Minibinder design against an Enterobacteriaceae DUF551 domain-containing protein

The binder covers a surface of the DUF551 protein formed by several strands and a proline-rich loop near the C-terminus. It is a 76-residue minibinder that meets this surface with helices 1 and 3. All outcomes rest on assessments of predicted structures, and nothing here is measured.

Target: MINRTKLEHILEYARQQRRFGQHCKIPPGDMVEIVEIAMRKAGNYPVTPDGWISCSERIPAQDDWILIYSKHGEYMAGQVQGEYVELSDGTLSWLGNALYWMPLPEPPQEVNRG

Starting binder: SDAADEAFIERLIAFLRRLIRALGLDEDEFEAIAEAFPAAYRRASRRQRRRVRKDFLQRVVDFLQESRRRRRRRSQ

Each step makes swaps in the incumbent, the best binder so far, and is judged against it.

Step 1. V61L and R68V alter helix 3, where V61 rests on target Y75 and M76, and R68 hydrogen-bonds to the backbone of target G73. For this variant, the interface is predicted to be far worse. No reliable pose emerges. Leucine may crowd the strands and valine cannot make the side-chain hydrogen bond, but the effects are not separable.

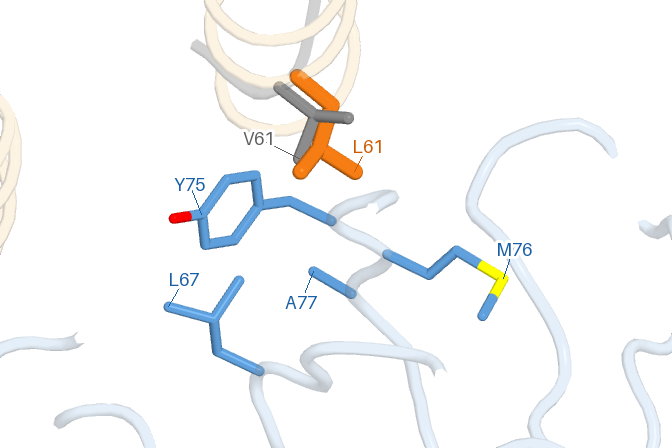
V61L near target L67, Y75, M76 and A77, with the old side chain gray, the new one orange and target residues blue. The close-ups each come from a single predicted structure, whose polar contacts are dashed; a bond that most other predictions lack is treated as absent in the text.

Step 2. L19R replaces a helix 1 leucine that lies against target P49. The predicted verdict is a large impairment. Arginine reaches target M102 and forms a salt bridge and backbone hydrogen bond with target D50, which presumably do not repay placing a charge in nonpolar surroundings.

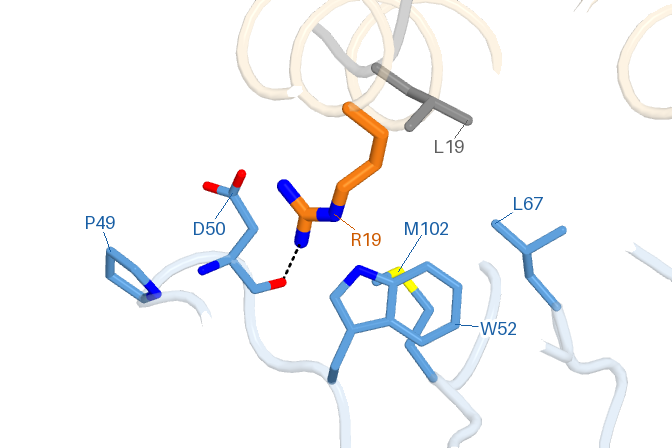
L19R with target P49, D50, W52, L67 and M102.

Step 3. R71A shortens a helix 3 residue with no lasting target contact. The variant should bind about as well as the incumbent. Alanine makes no contact either, so the position seems to lie outside the interface.

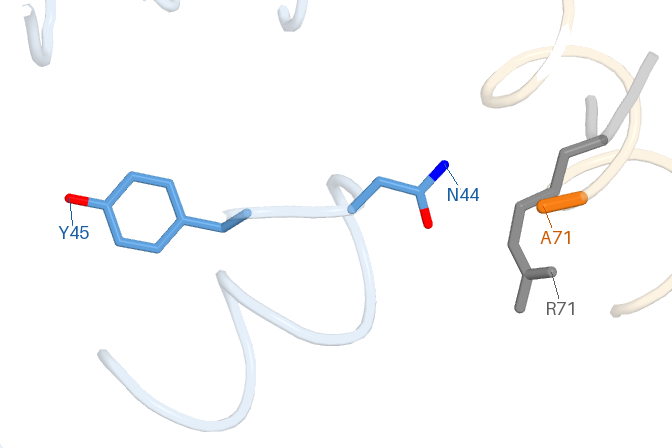
R71A with target N44 and Y45.

Step 4. L25M changes a loop residue that stays clear of the target, and R46I a helix 3 residue that grazes target E110. The computed outcome is a gain, and the pair is carried forward. Neither new residue holds a steady contact here, so the contacts leave the gain unexplained.

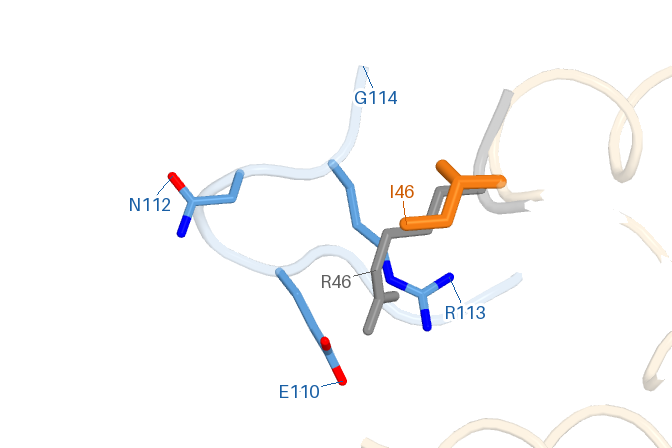
R46I with target E110, N112, R113 and G114.

Step 5. R50K and L64W both fall in helix 3. R50 lies on target W65, hydrogen-bonds to Q79 and pairs with E86, while L64 leans on target Y75. With both installed, the binder is expected to be greatly inferior. The model finds no convincing placement. Lysine keeps the charge, so tryptophan's bulk is the likelier problem, though untested alone.

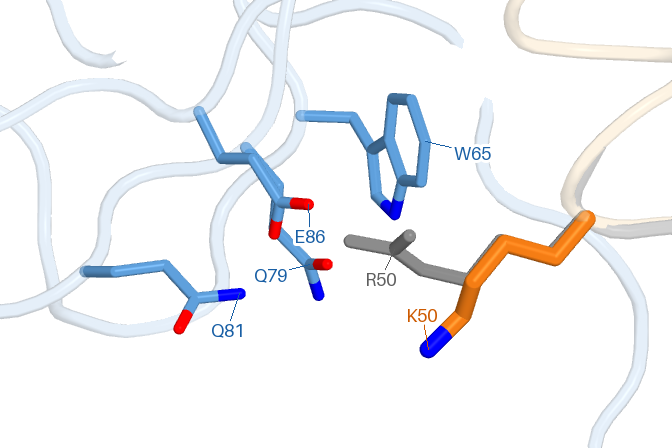
R50K, laid onto the earlier design's pose, with target W65, Q79, Q81 and E86.

Step 6. F15I replaces a helix 1 ring covering target M102, L104 and P105, and R53E a helix 3 arginine against target W65 and P107. The modelled result is a loss of binding. I15 keeps only target P105 and E53 only target P107. Binder R11 also loses its hydrogen bond to the target E106 backbone, and binder R50 its salt bridge. Reduced nonpolar coverage at either site could be responsible.

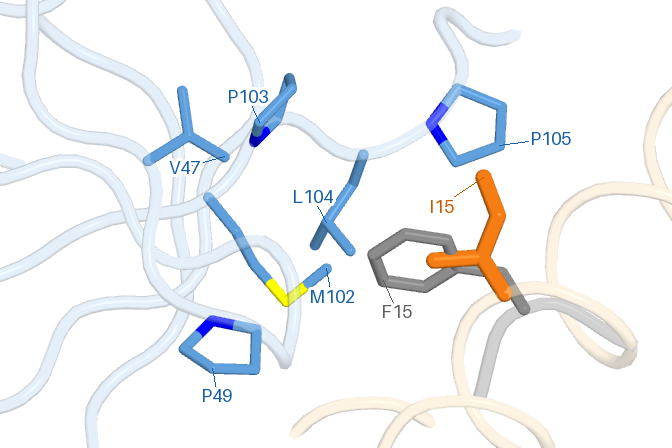
F15I with target M102, P103, L104 and P105.

Step 7. L16F enlarges a helix 1 residue that only brushes target L104. This variant is predicted to bind better and becomes the incumbent. F16 settles against target L67 and L104, while binder F15 gains target L67 and binder Q58 gains target D89. The ring probably fills a hydrophobic space that leucine leaves open.

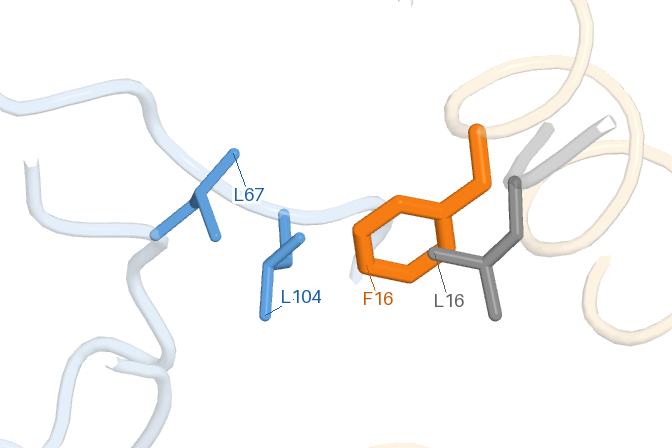
L16F with target L67 and L104.

Step 8. A4L extends an alanine near the start of helix 1 that touches target P108. The prediction is a wash. Leucine meets the same proline and nothing new, so extra bulk at this edge apparently adds little.

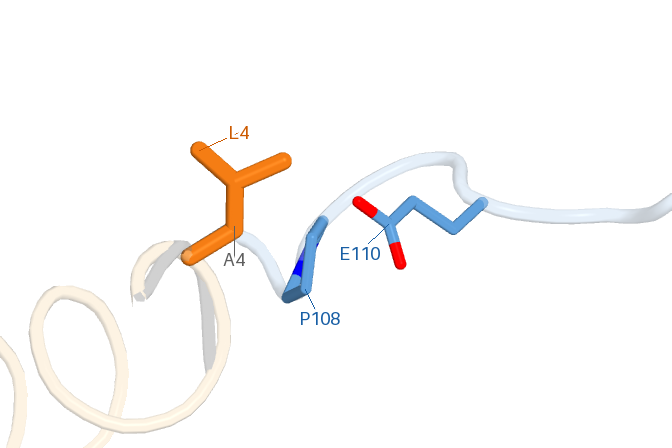
A4L with target P108 and E110, the old binder laid onto the new pose.

Step 9. Q58K and V61F sit a turn apart in helix 3. Q58 touches and hydrogen-bonds to target S88 and D89, and V61 now rests on target M76 and A77. The variant should bind far less tightly than the incumbent. Its pose is unresolved. As in step 1, a larger residue at 61 may not fit, but again it comes with another swap.

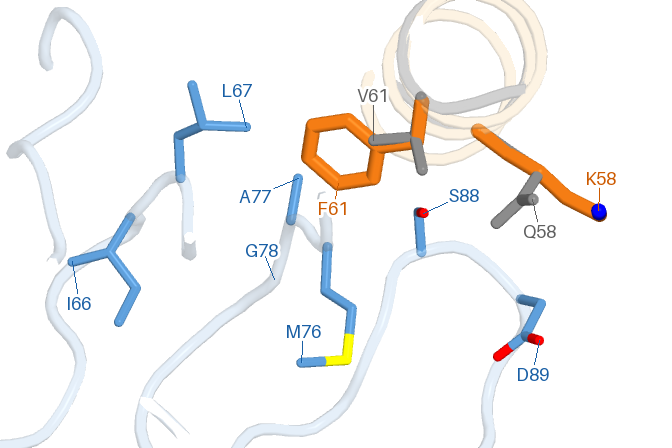
V61F and Q58K, laid onto the earlier design's pose, with target M76, A77, S88 and D89.

Step 10. L12F changes a helix 1 residue on target P105, and Q58H replaces the glutamine bonded to target S88 and D89. The computed outcome is roughly a tie. Both rings keep those partners, though H58 makes no hydrogen bonds. Binder I46 gains target E110, while binder F16, R53 and R68 lose packing on target L67, W65 and G73, respectively. The bonds at 58 look dispensable.

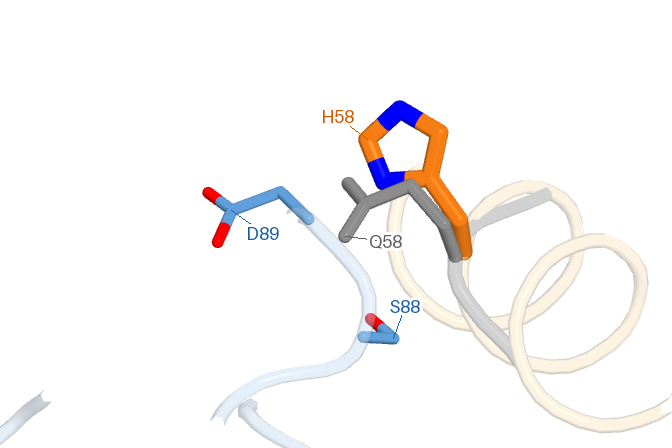
Q58H with target S88 and D89.

Step 11. Q58S shortens the same glutamine beside target S88 and D89. With it installed, the binder is expected to be about equivalent. Serine hydrogen-bonds to the side chain and backbone of target S88 and gives up D89, suggesting that a small polar group suffices.

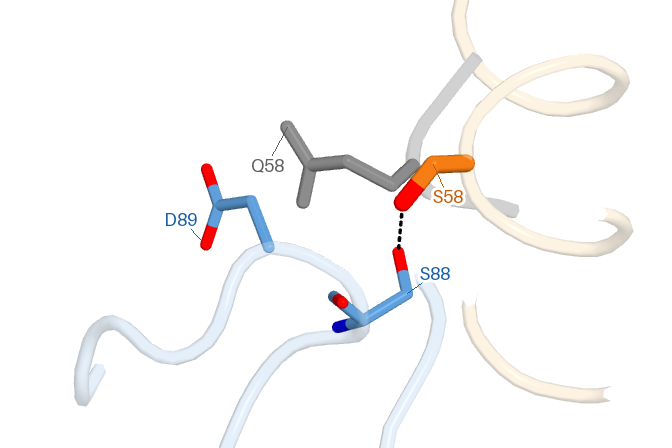
Q58S with target S88 and D89.

Step 12. F8K replaces the helix 1 ring along target P105, E106 and P107, and L57E the helix 3 leucine among target W65, A77 and L104. The modelled result is a severe loss of binding. No trustworthy complex forms. Both swaps put charges into hydrophobic contacts, and either could be the cause.

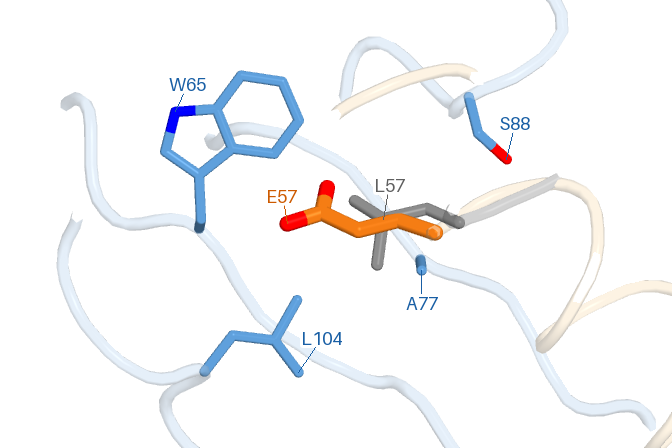
L57E, laid onto the earlier design's pose, with target W65, A77, S88 and L104.

Step 13. F8V shrinks that same ring on target P105, E106 and P107. For this variant, the interface is predicted to be worse. Valine misses target P105, and binder F15, R53 and Q58 lose packing on target L67, W65 and S88, respectively. Aromatic rings stack well on prolines, and this one may steady the whole interface.

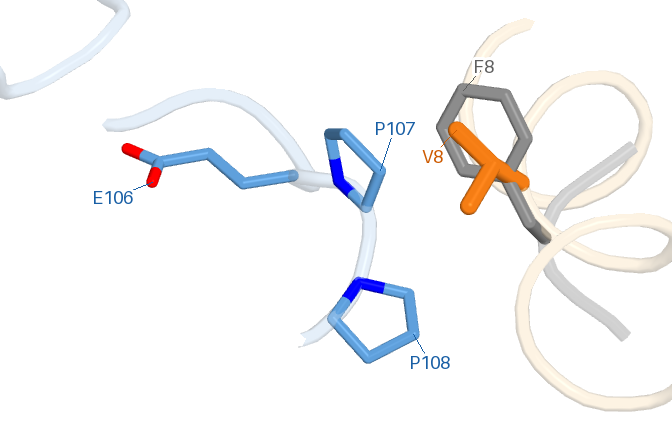
F8V with target E106, P107 and P108, the old binder laid onto the new pose.

Step 14. R50E reverses the charge of the arginine that engages target W65, Q79 and E86. The predicted verdict is little change. Glutamate only skims target W65, binder Q58 loses several contacts, and binder L19 gains target W52. The salt bridge evidently contributes little, perhaps because water competes for it.

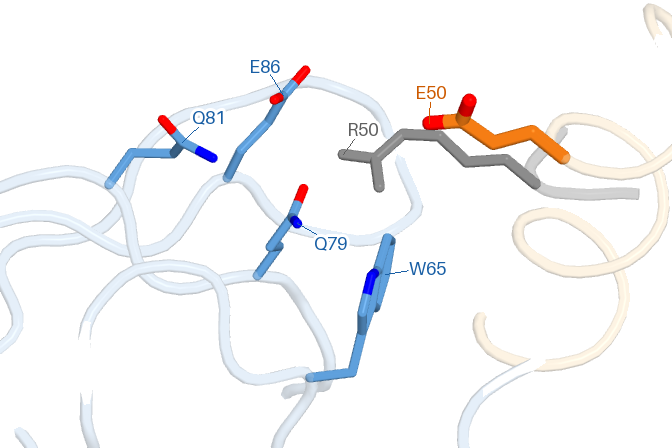
R50E with target W65, Q79, Q81 and E86.

Step 15. F8V and L12V trim neighboring helix 1 residues that share target P105, with F8 also covering target E106 and P107. The variant should bind far less tightly than the incumbent. No dependable pose remains. The drop exceeds that of F8V alone, so L12V appears to add harm, plausibly by further uncovering the proline.

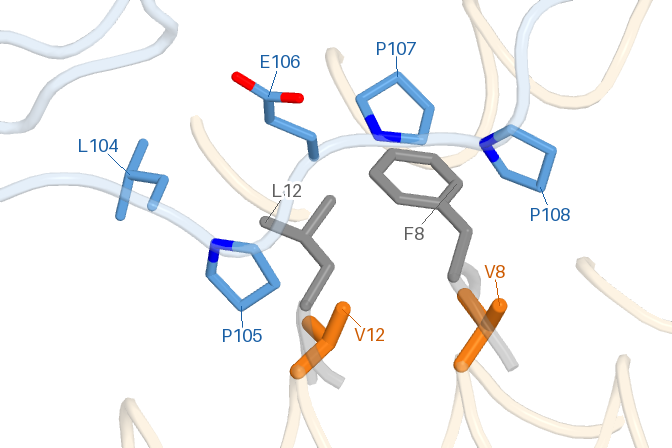
F8V and L12V with target L104 through P108.

Step 16. R50I puts a nonpolar residue in place of the arginine on target W65, Q79 and E86. The computed outcome is a wash. Isoleucine has no stable target contact, and binder Q58 stops packing against target D89. As in step 14, the arginine seems optional.

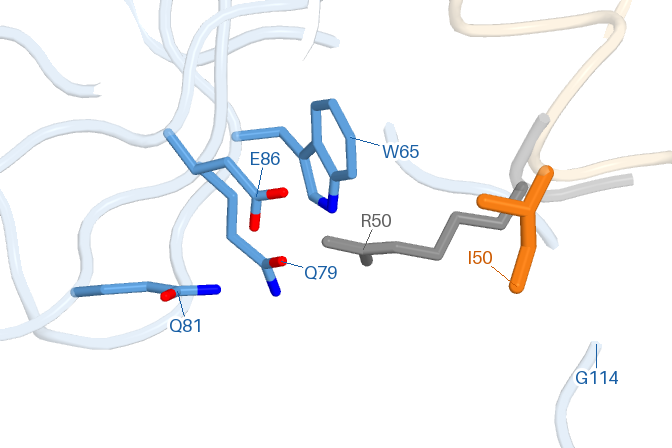
R50I with target W65, Q79, Q81 and E86.

Step 17. L19F enlarges a leucine now just grazing target P49, W52 and L67. K54R replaces a helix 3 lysine that lies on target W65 and S88 and pairs with E86. With both installed, the binder is expected to be about equivalent. F19 contacts target W52, L67, Y75 and M102. R54 keeps the salt bridge and trades its packing for a hydrogen bond to the target S88 backbone. Binder A22 and L23 gain target P49 and T48. The added contacts yield no clear benefit, though the swaps might offset each other.

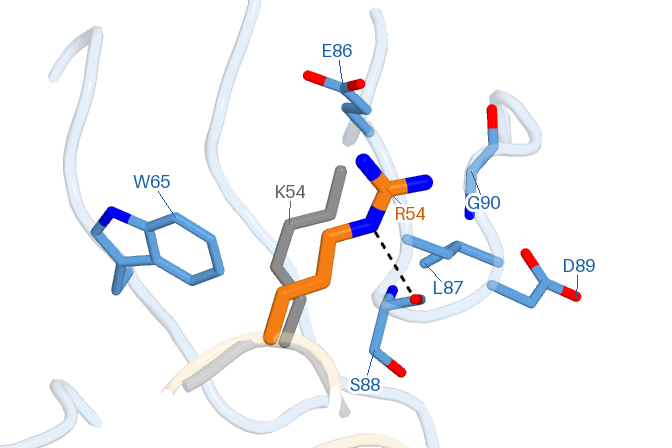
K54R with target W65, E86, S88 and D89.

Step 18. R53H changes the arginine on target W65 and P107, and Q58R the glutamine bonded to target S88 and D89. The modelled result is an improvement in binding, and both swaps are kept. H53 retains both partners, R58 touches only target S88, and binder R68 stops packing against target G73. Histidine may sit well between tryptophan and proline, and arginine may suit the nearby acidic residues, but the contacts show no gain and neither swap is isolated.

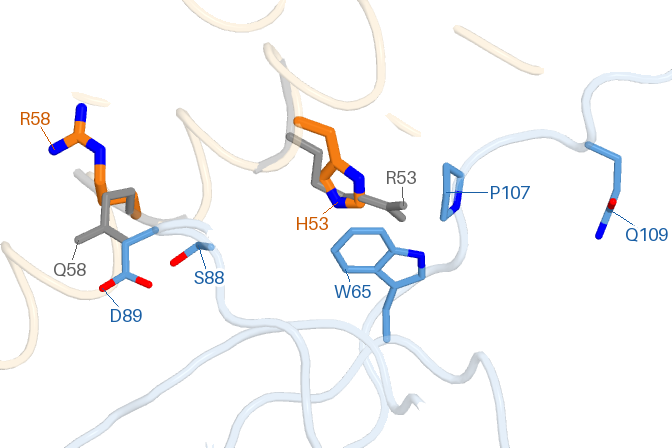
R53H and Q58R with target W65, S88, D89 and P107.

The best design carries L16F, L25M, R46I, R53H and Q58R. It is predicted to bind far better than the starting binder, with a confidently modelled interface.

Final binder: SDAADEAFIERLIAFFRRLIRALGMDEDEFEAIAEAFPAAYRRASIRQRRRVHKDFLRRVVDFLQESRRRRRRRSQ

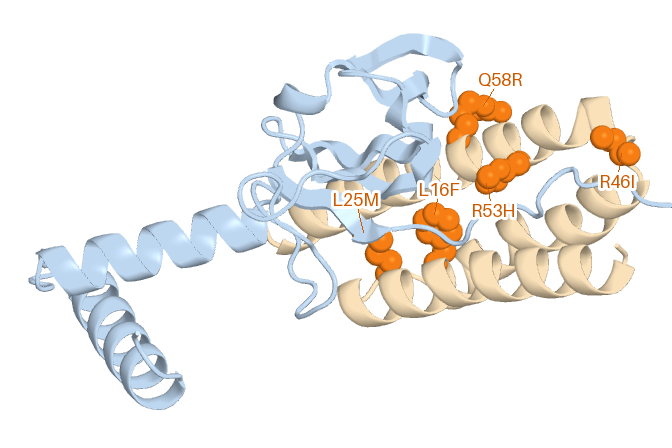
The final complex, with the target pale blue, the binder pale orange and side chains that differ from the start as orange spheres.

The predictions favor a hydrophobic center. On helix 1, that means phenylalanine at binder position 8 along the target's prolines, leucine or phenylalanine at 12 over target P105, and phenylalanine at 16 against target L67 and L104. Binder F15, L57, V61 and L64 complete the contact and are best retained, although their replacements appear only in paired swaps.

Around that center, the favored design has binder H53 against target W65 and P107, K54 paired with target E86, and Q65 and R68 bonded to the backbone of target Y75 and G73. Binder position 58 accepts several polar side chains, and 4, 50 and 71 tolerate the swaps tried alone. The predictions argue against shrinking 8, especially together with 12, and against arginine at 19. Less certainly, they disfavor charges at 8 or 57 and extra bulk at 61 or 64.